Biochemist: This site on a WXG100 family type VII secretion target from Actinocrinis sp. is mostly helical, with greasy and aromatic side chains mixed among polar ones. How does a small binder cover the former without leaving the latter short of hydrogen bonds?

The target sequence is MTDYSKMDHQELYDYVQSGDPNAMNHTSQAWATHAAAIQDATHGLQTNLTAIQSQWRGAAADAYFQQSQDVAQKMQTHADDANATSTAVGNTASALSWARGNMPQPPSWLEQETAKIDSNFATSAIGFVLGGPGVNVASELAKRDVSEKHQQAISTMTQLASAYTAAQQQLPS

The starting binder, a 66-residue minibinder, is MAKIFEELRKAYEEAVKKLNNELSESSDTIKRQLFKDFILVEAVFEYTEKLDEETLKRFRKLFGLA

Computed backbone of the complex, before any changes:
């Protein structure tokens, strides 16, 4: 598992914003449609087997019927797996959509530079003359905001990665 | 999934081979029906592979894992 605490805020933001939850929902819907198509194909195969059994007998027919019935049973499992895949992809799409809304924008260059103002300078007589009494307050608020948003970005990405891992565990092998 | 299709393919090919040795009207009808079954199953598995590849691309792009 990637250690997201070692990534800067811009990297985390870019990863999340590069994702496309609408495309993932489209893939989820394609899996659901495919699951229905598999079920229809399974039903059609079973109907066709019944119809052929009235018209065709012999060792070759018996071998085909046995194999085709086995295939139909496995196709039903395949349809269930496709539905499970649809759900897993849809859950990941929802998690990505949440993460894109919960990922804070990286701080502006100005805020980052304000956060870097040394506390010793900000409380010094020279700092007071150049920036007035608010320089220390502005620097401390910027440090807090930059840190809190970076922690939120890390937490957001960690939660998205957890949702992805959960979805992978639900996917059929 | 490829194994399921391969098993049906073998049974289909053997059935068609034996039906070709029989000269009757019902043999052609049966062969057409077997072919419909085979194509339907083949399409299901081919599309599954396509969807698997698209799904993996979506996940790899999102998480950028090498």
């Amino acid at each position: 598992m990637t250690d997201y605490s070692k990534m800067d805020h811009q990297e985390l933001y870019d990863y999340v914003q590069s994702g496309d939850p609408n495309a993932m929902n489209h893939t989820s819907q394609a899996w659901a449609t495919h699951a229905a198509a598999i079920q229809d194909a399974t039903h059609g195969l079973q109907t066709n087997l019944t119809a052929i059994q009235s018209q065709w007998r012999g060792a070759a027919a018996d071998a085909y019927f046995q194999q085709s019935q086995d295939v139909a049973q496995k196709m039903q499992t395949h349809a269930d797996d496709a539905n499970a895949t649809s759900t897993a992809v849809g859950n990941t799409a929802s998690a990505l959509s949440w993460a894109r809304g919960n990922m804070p924008q990286p701080p502006s260059w100005l805020e980052q530079e304000t956060a870097k103002i040394d506390s010793n300078f900000a409380t010094s007589a020279i700092g007071f003359v150049l920036g007035g009494p608010g320089v220390n307050v502005a620097s401390e608020l910027a440090k807090r905001d930059v840190s809190e948003k970076h922690q939120q970005a890390i937490s957001t990405m960690t939660q998205l990665a957890s949702a992805y891992t959960a979805a992978q565990q639900q996917l059929p092998s | 999934m490829a194994k399921i299709f391969e098993e049906l393919r073998k049974a289909y090919e053997e059935a068609v081979k034996k039906l070709n040795n029989e000269l009757s009207e019902s043999s052609d009808t049966i062969k057409r029906q077997l072919f419909k079954d085979f194509i339907l199953v083949e399409a299901v598995f081919e599309y599954t592979e396509k969807l698997d590849e698209e799904t993996l691309k979506r996940f790899r792009k999102l998480f950028g894992l090498a």

Structural biologist: Every structure and outcome here is computed, with no binding measurements behind it. Each step makes substitutions in the template, meaning the best binder so far.

Biochemist: Is L34I/F63L likely to make the binder stickier?

Structural biologist: No, likely far less sticky. In the second helix, binder Ile34 keeps leucine's contacts with target Trp56 and Tyr64, while Leu63 adds target Met157, Leu160 and Ala161 to Tyr164. But the pose shifts, and binder Glu7 loses its salt bridge to target Lys74. Neither substitution can be blamed alone.

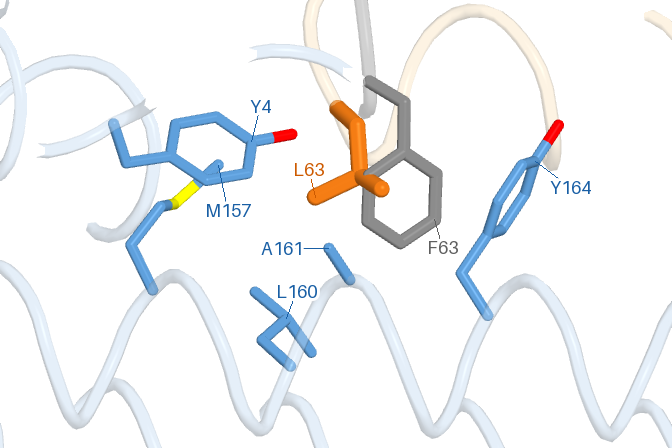
F63L near target Met157, Leu160, Ala161 and Tyr164, with the old side chain gray, the new one orange and target residues blue. Only one of the repeated predictions is pictured each time, with dashes for its possible hydrogen bonds; the discussion ignores those that don't recur across predictions.

Biochemist: Does the D52I variant bind more tightly than the template?

Structural biologist: Yes, it is predicted to bind more tightly, and becomes the template. Binder Asp52 lies against target Trp31; isoleucine keeps that contact and adds target Pro172. Those rings probably suit a hydrocarbon better than a carboxylate, which is costly to strip of water.

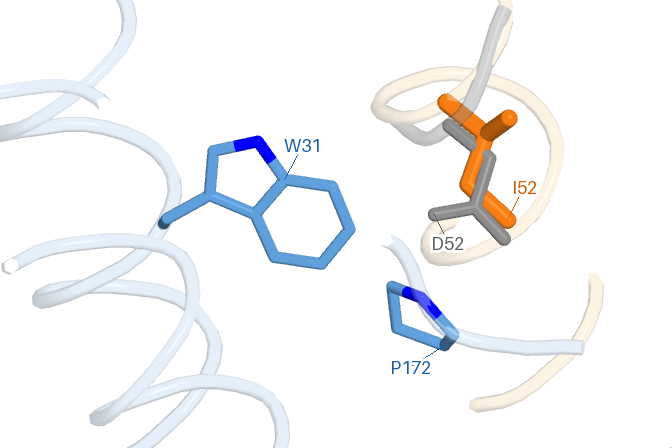
D52I beside target Trp31 and Pro172.

Biochemist: Suppose someone swaps in M1N/L19F. Is that an upgrade?

Structural biologist: No, a large predicted downgrade. At the binder's tip, Asn1 keeps target Pro172 but loses methionine's contacts with His78 and Ser173. In the first helix, Phe19 leaves target Trp56 for Ala60, Ala63 and Tyr64. Either loss could matter.

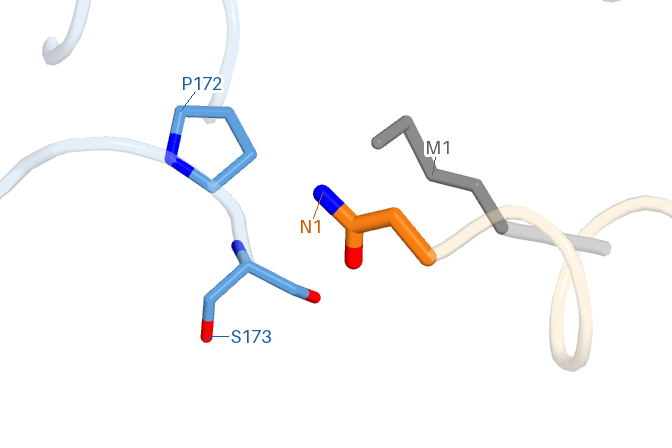
M1N near target Pro172 and Ser173, with the old binder laid onto the new pose.

Biochemist: Does A15I sacrifice binding strength?

Structural biologist: Yes, in the model it does. Binder position 15, in the first helix, keeps target Tyr64 but trades Trp56 for Gln67, and the salt bridge to target Lys74 breaks. Isoleucine branches close to the backbone, which may be awkward here.

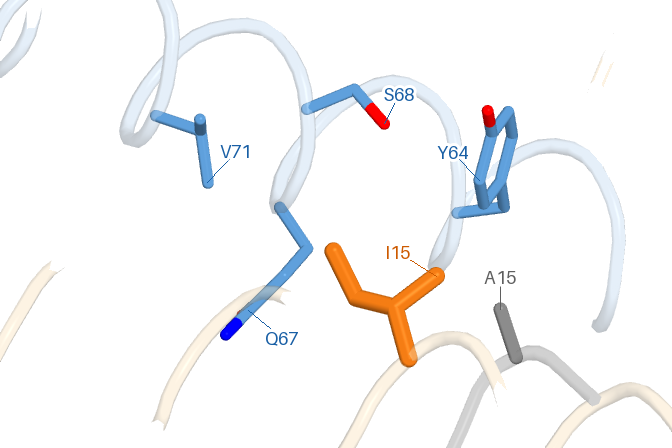
A15I near target Tyr64, Gln67, Ser68 and Val71, with the old binder superimposed.

Biochemist: What's the verdict on A15H/I30L?

Structural biologist: Unfavourable, with much weaker predicted binding. Binder His15 leaves target Trp56, reaches Gln67 and Val71, and hydrogen-bonds to Ser68. Binder Leu30 exchanges target Gln55 for Ile52. The pose shifts and the binder's first residues lose contacts, perhaps outweighing the new bond.

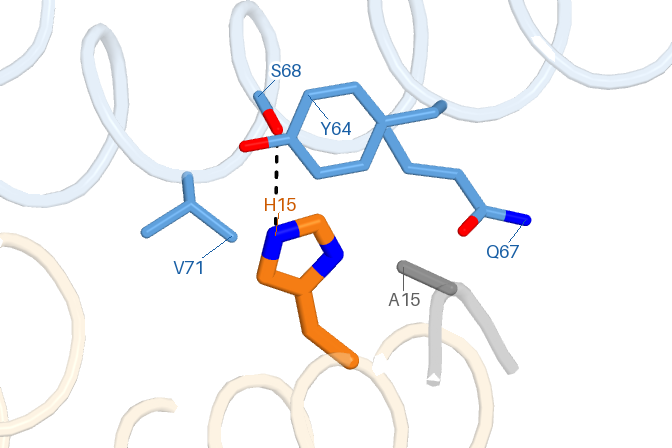
A15H near target Tyr64, Gln67, Ser68 and Val71, with the old binder superimposed.

Biochemist: Is A15V/F63K likely to be stickier?

Structural biologist: No, likely less sticky. Binder Val15 trades contacts just as isoleucine does. Lys63 makes a backbone hydrogen bond with target Tyr15 but abandons phenylalanine's packing on target Met157, Ala161 and Tyr164, a patch that seems ill suited to a charge. Both may contribute.

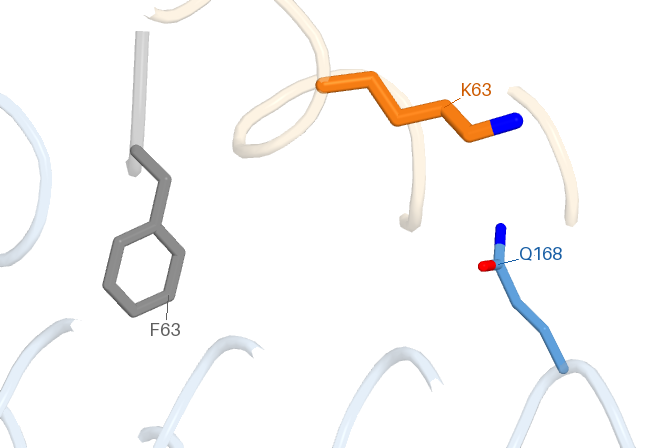
F63K near target Gln168, with the old binder superimposed.

Biochemist: Does M1N/L8W/F59V/L62Y bind more tightly?

Structural biologist: No, predicted binding is weaker. Binder Asn1, Trp8 and Tyr62 gain hydrogen bonds to target Lys74, Ser68 and the backbone at Tyr15 and Asp20, respectively. Yet where binder Phe59 covers target Met24, Tyr164, Ala167 and Gln168, valine only grazes Met24. The polar gains may not repay that lost packing.

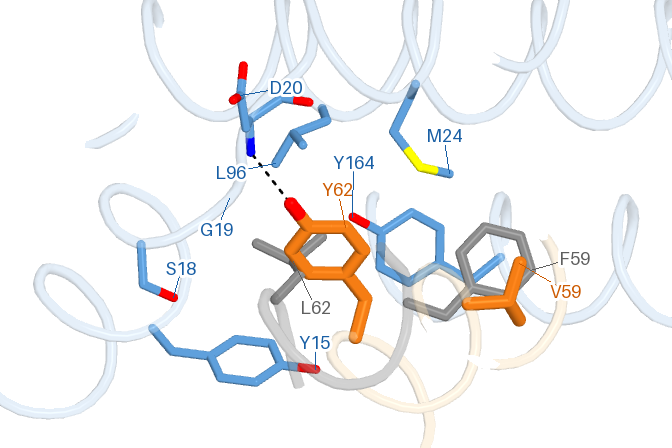
L62Y and F59V among target Tyr15, Gly19, Asp20, Met24, Leu96 and Tyr164.

Biochemist: Would A15L/D37N be an upgrade?

Structural biologist: Yes, a predicted upgrade, and both enter the template. Binder Leu15 gives up target Trp56 but spans Tyr64, Gln67, Ser68 and Val71; branching farther out may let it fit. Binder Asn37 keeps aspartate's hydrogen bond to target Asn48 and swaps the one to Tyr64 for Gly44's backbone, since an amide can donate as well as accept. The credit can't be divided, and the gain comes despite losing the Lys74 salt bridge.

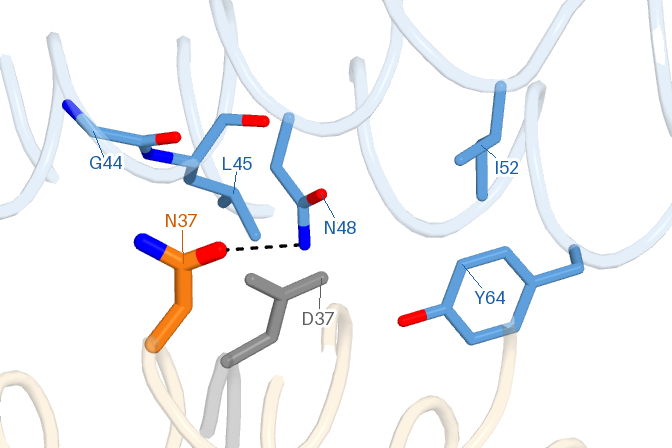
D37N among target Gly44, Leu45, Asn48, Ile52 and Tyr64.

Biochemist: Does F5Q/V41W sacrifice strength?

Structural biologist: Yes, a great deal, by prediction. Binder Phe5 rests on target His78, which glutamine hardly reaches. Binder Trp41 adds target Ile38 and Ala41 to valine's contact with Met75, but its bulk may crowd the middle of the interface.

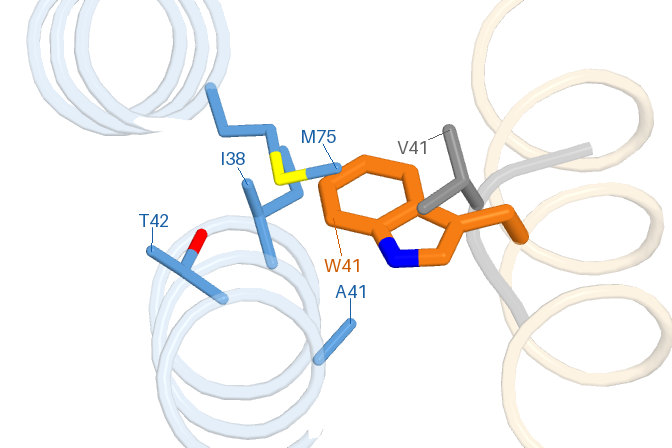
V41W near target Ile38, Ala41, Thr42 and Met75.

Biochemist: What's the verdict on E7D/L15I/L19I/L34F?

Structural biologist: Unfavourable, with weaker modelled binding. Binder Asp7, like glutamate, only brushes target Lys74. Ile15 loses target Ser68 and Val71, Ile19 moves from target Tyr64 to Trp56, and Phe34 loses target Ile52. The shorter reach at 15 is one plausible cause.

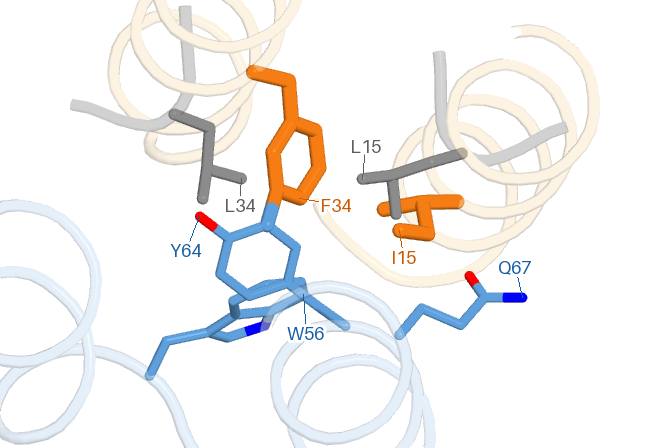
L15I and L34F near target Trp56, Tyr64 and Gln67, with the old binder superimposed.

Biochemist: Is K36D likely to make it stickier?

Structural biologist: No, likely less sticky. Neither side chain at binder position 36 touches the target consistently, so contacts don't explain it. The charge reversal or aspartate's poor helix propensity might.

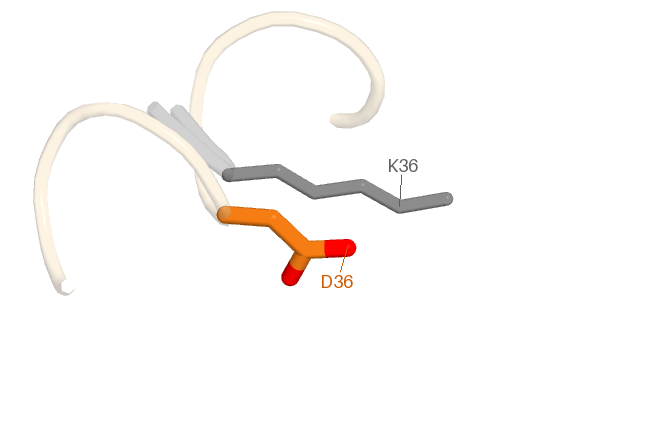
K36D, with no target residue close enough to draw.

Biochemist: Does K18V/E22R/T55I/F59W bind more tightly?

Structural biologist: No, predicted binding is far weaker. Binder Val18 loses target Gln67, and Arg22 loses target Trp56. Ile55 gains packing but cannot keep threonine's hydrogen bond to target Trp31, while Trp59 bonds to target Tyr164 and loses Val89. Leaving the Trp31 ring nitrogen without that partner may be part of the cost.

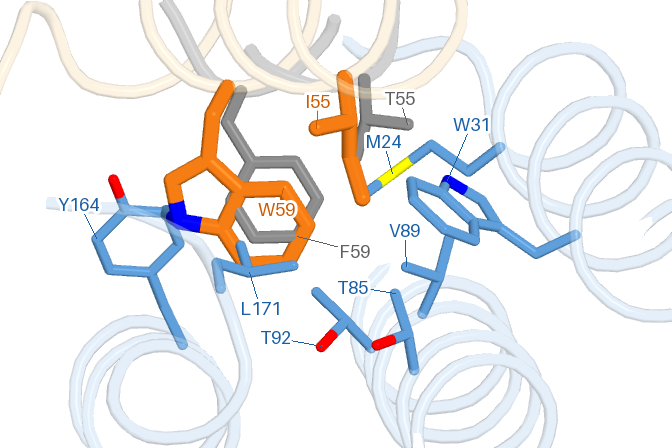
F59W and T55I among target Met24, Trp31, Val89, Thr92, Tyr164 and Leu171.

Biochemist: Suppose R58I goes in. An upgrade?

Structural biologist: No, more of a wash in the prediction, so the template stands. Binder Arg58 touches target Ala23, and isoleucine touches Thr27 instead, apparently an even trade.

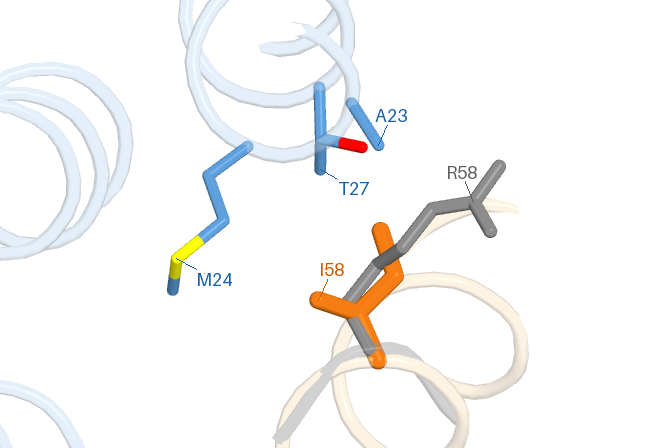
R58I near target Ala23, Met24 and Thr27.

Biochemist: Does M1F/E14D/L15T/F59D sacrifice strength?

Structural biologist: Yes, the predicted loss is large. The template's Met1 touches target Trp31 and Asp81, its Glu14 touches target Gln67, and its Leu15 and Phe59 cover broad patches. The variant has no reliable pose, so its contacts are unknown. I suspect the charge at 59, facing largely nonpolar residues, but nothing isolates it.

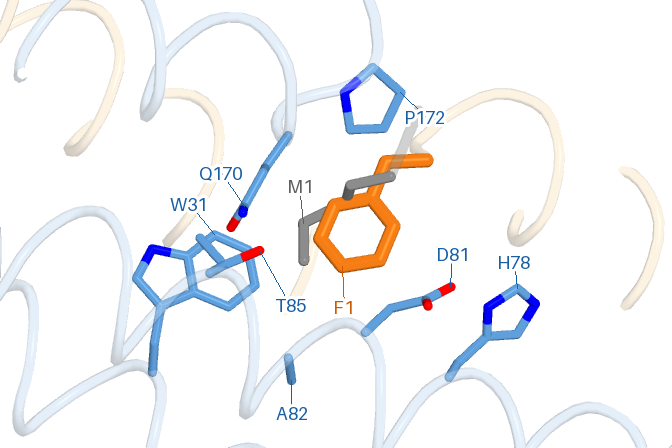
M1F near target Trp31, His78, Asp81 and Pro172.

Biochemist: What's the verdict on F5L/L8F/L15D/Q33D?

Structural biologist: Strongly unfavourable for predicted binding. Binder Leu5 lets go of target His78, and Phe8 trades target Lys74, Met75 and His78 for Val71. Asp15 retains only target Tyr64, and Asp33 loses a backbone hydrogen bond with target Asn48. Much of the first helix's packing disappears, which probably matters.

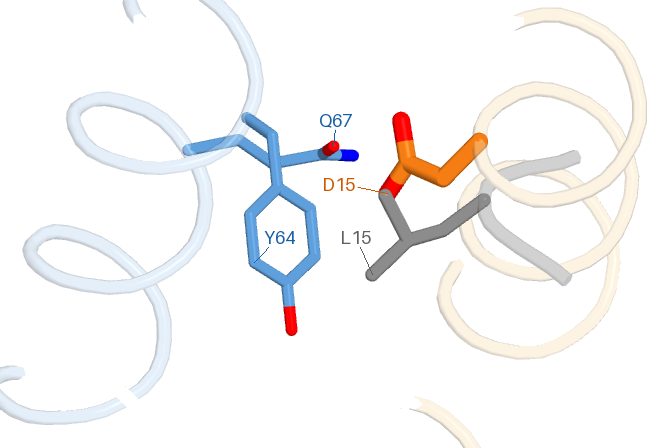
L15D near target Tyr64 and Gln67, with the old binder superimposed.

Biochemist: Is A2F/Q33L/L34A/A43G likely to be stickier?

Structural biologist: Yes, likely stickier, and this becomes the template. Binder Phe2 adds target Trp31 to alanine's contact with Pro172. Leu33 gives up the backbone hydrogen bond but lies across target Asn48, Ala51 and Ile52. Ala34 withdraws to a light touch on target Ile52 and Tyr64, and position 43 makes no lasting contact either way. The new hydrophobic cover may drive the gain, though all four arrive together.

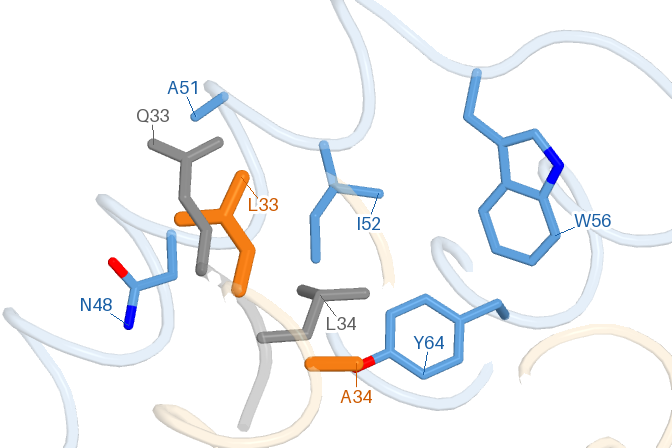
Q33L and L34A near target Asn48, Ala51, Ile52, Trp56 and Tyr64.

Biochemist: On this template, does R58I bind more tightly?

Structural biologist: No, predicted binding is essentially unchanged, and arginine stays. Here binder Arg58 touches target Ala23 and hydrogen-bonds to Thr27. Isoleucine's packing against target Met24 and Thr27 seems to compensate for losing both.

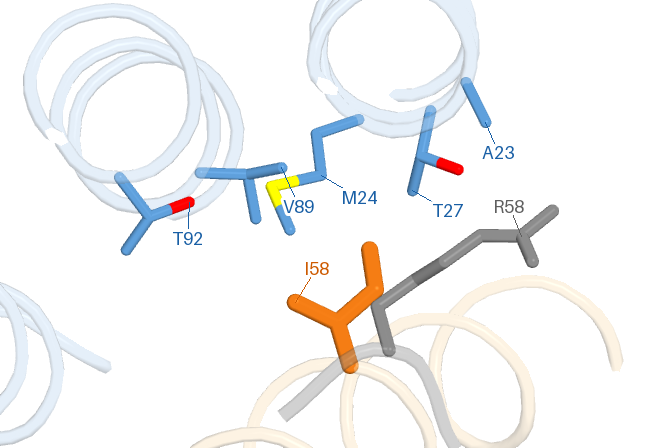
R58I with target Ala23, Met24, Thr27, Val89 and Thr92.

Biochemist: Would K18I/S26L be an upgrade?

Structural biologist: No, the model calls it a wash, and neither is kept. Binder Lys18 and the loop's Ser26 only skim the target. Ile18 settles on target Ala63, Tyr64 and Gln67, and Leu26 on target Trp56. However, binder Leu19 and Leu23 lose target Ala63 and Trp56, so the newcomers may merely replace their neighbours.

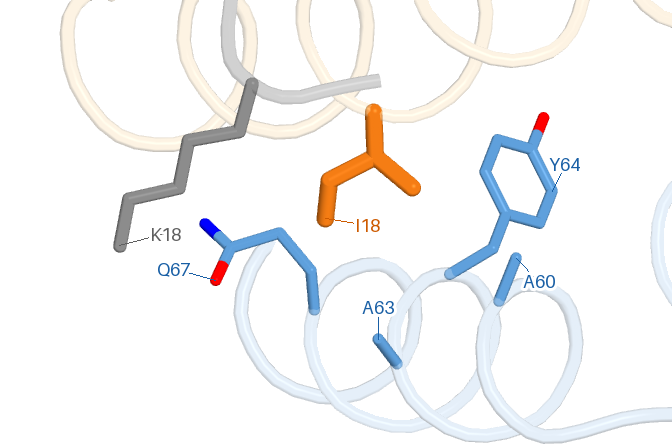
K18I near target Ala60, Ala63, Tyr64 and Gln67.

Biochemist: Does M1Q/L15E/A34L/E54Y sacrifice strength?

Structural biologist: Yes, predicted strength falls. Binder position 1 stays marginal, and Leu34 firms up contact with target Tyr64. But Glu15 loses target Tyr64 and Ser68, and Tyr54 lacks glutamate's hydrogen bond to target Thr27. Either loss could contribute.

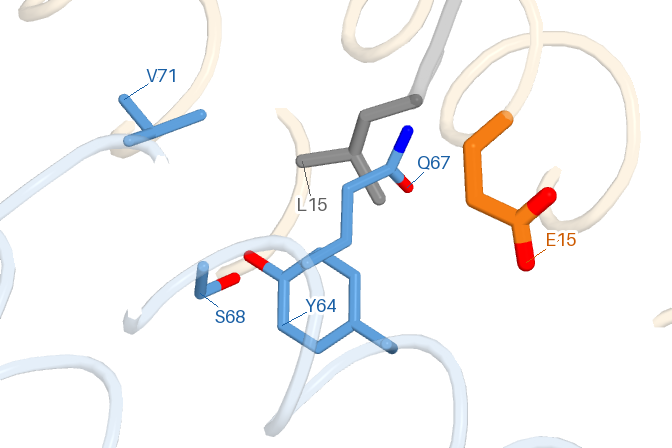
L15E near target Tyr64, Gln67, Ser68 and Val71.

Biochemist: Which design comes out best overall?

Structural biologist: The one carrying A2F/A15L/Q33L/L34A/D37N/A43G/D52I. It is predicted to bind far better than the start, with a confidently modelled interface.

Its sequence is MFKIFEELRKAYEELVKKLNNELSESSDTIKRLAFKNFILVEGVFEYTEKLIEETLKRFRKLFGLA

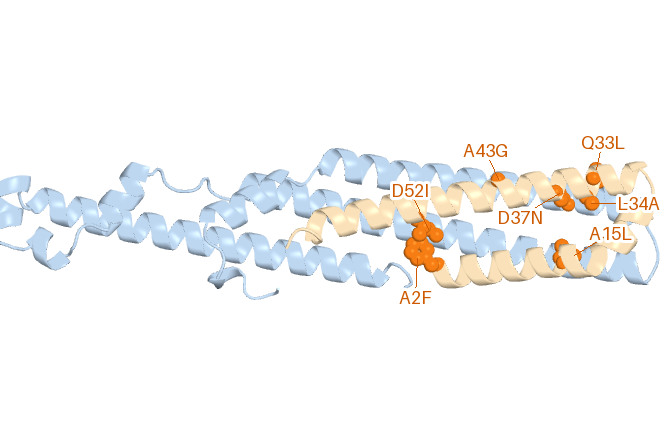
The final complex, with the target pale blue, the binder pale orange and side chains that differ from the start as orange spheres.

Biochemist: So what does this target want from a binder?

Structural biologist: The predictions favour hydrophobic cover along both helices. The clearest case is binder Ile52 in place of an acid beside target Trp31. Other preferences rest mostly on grouped substitutions: binder Phe2 by target Trp31 and Pro172, Phe5 and Leu8 around target His78, Leu15 on target Tyr64, and Leu33 on target Ile52, with a small residue tolerated at binder position 34. Binder Phe59 and Phe63 cover the patch around target Tyr164.

Between these, the favoured design keeps small polar partners: binder Asn37 for target Asn48, Thr48 for target His34 and His78, and Thr55 for target Trp31. Binder position 58 accepts arginine or isoleucine.

The predictions argue against isoleucine at binder position 15 and aspartate at 36. More tentatively, they disfavour valine or polar residues at 15, charges at 59 or 63, and tryptophan at 41. Extra contacts seem of little use when they come at the expense of existing packing.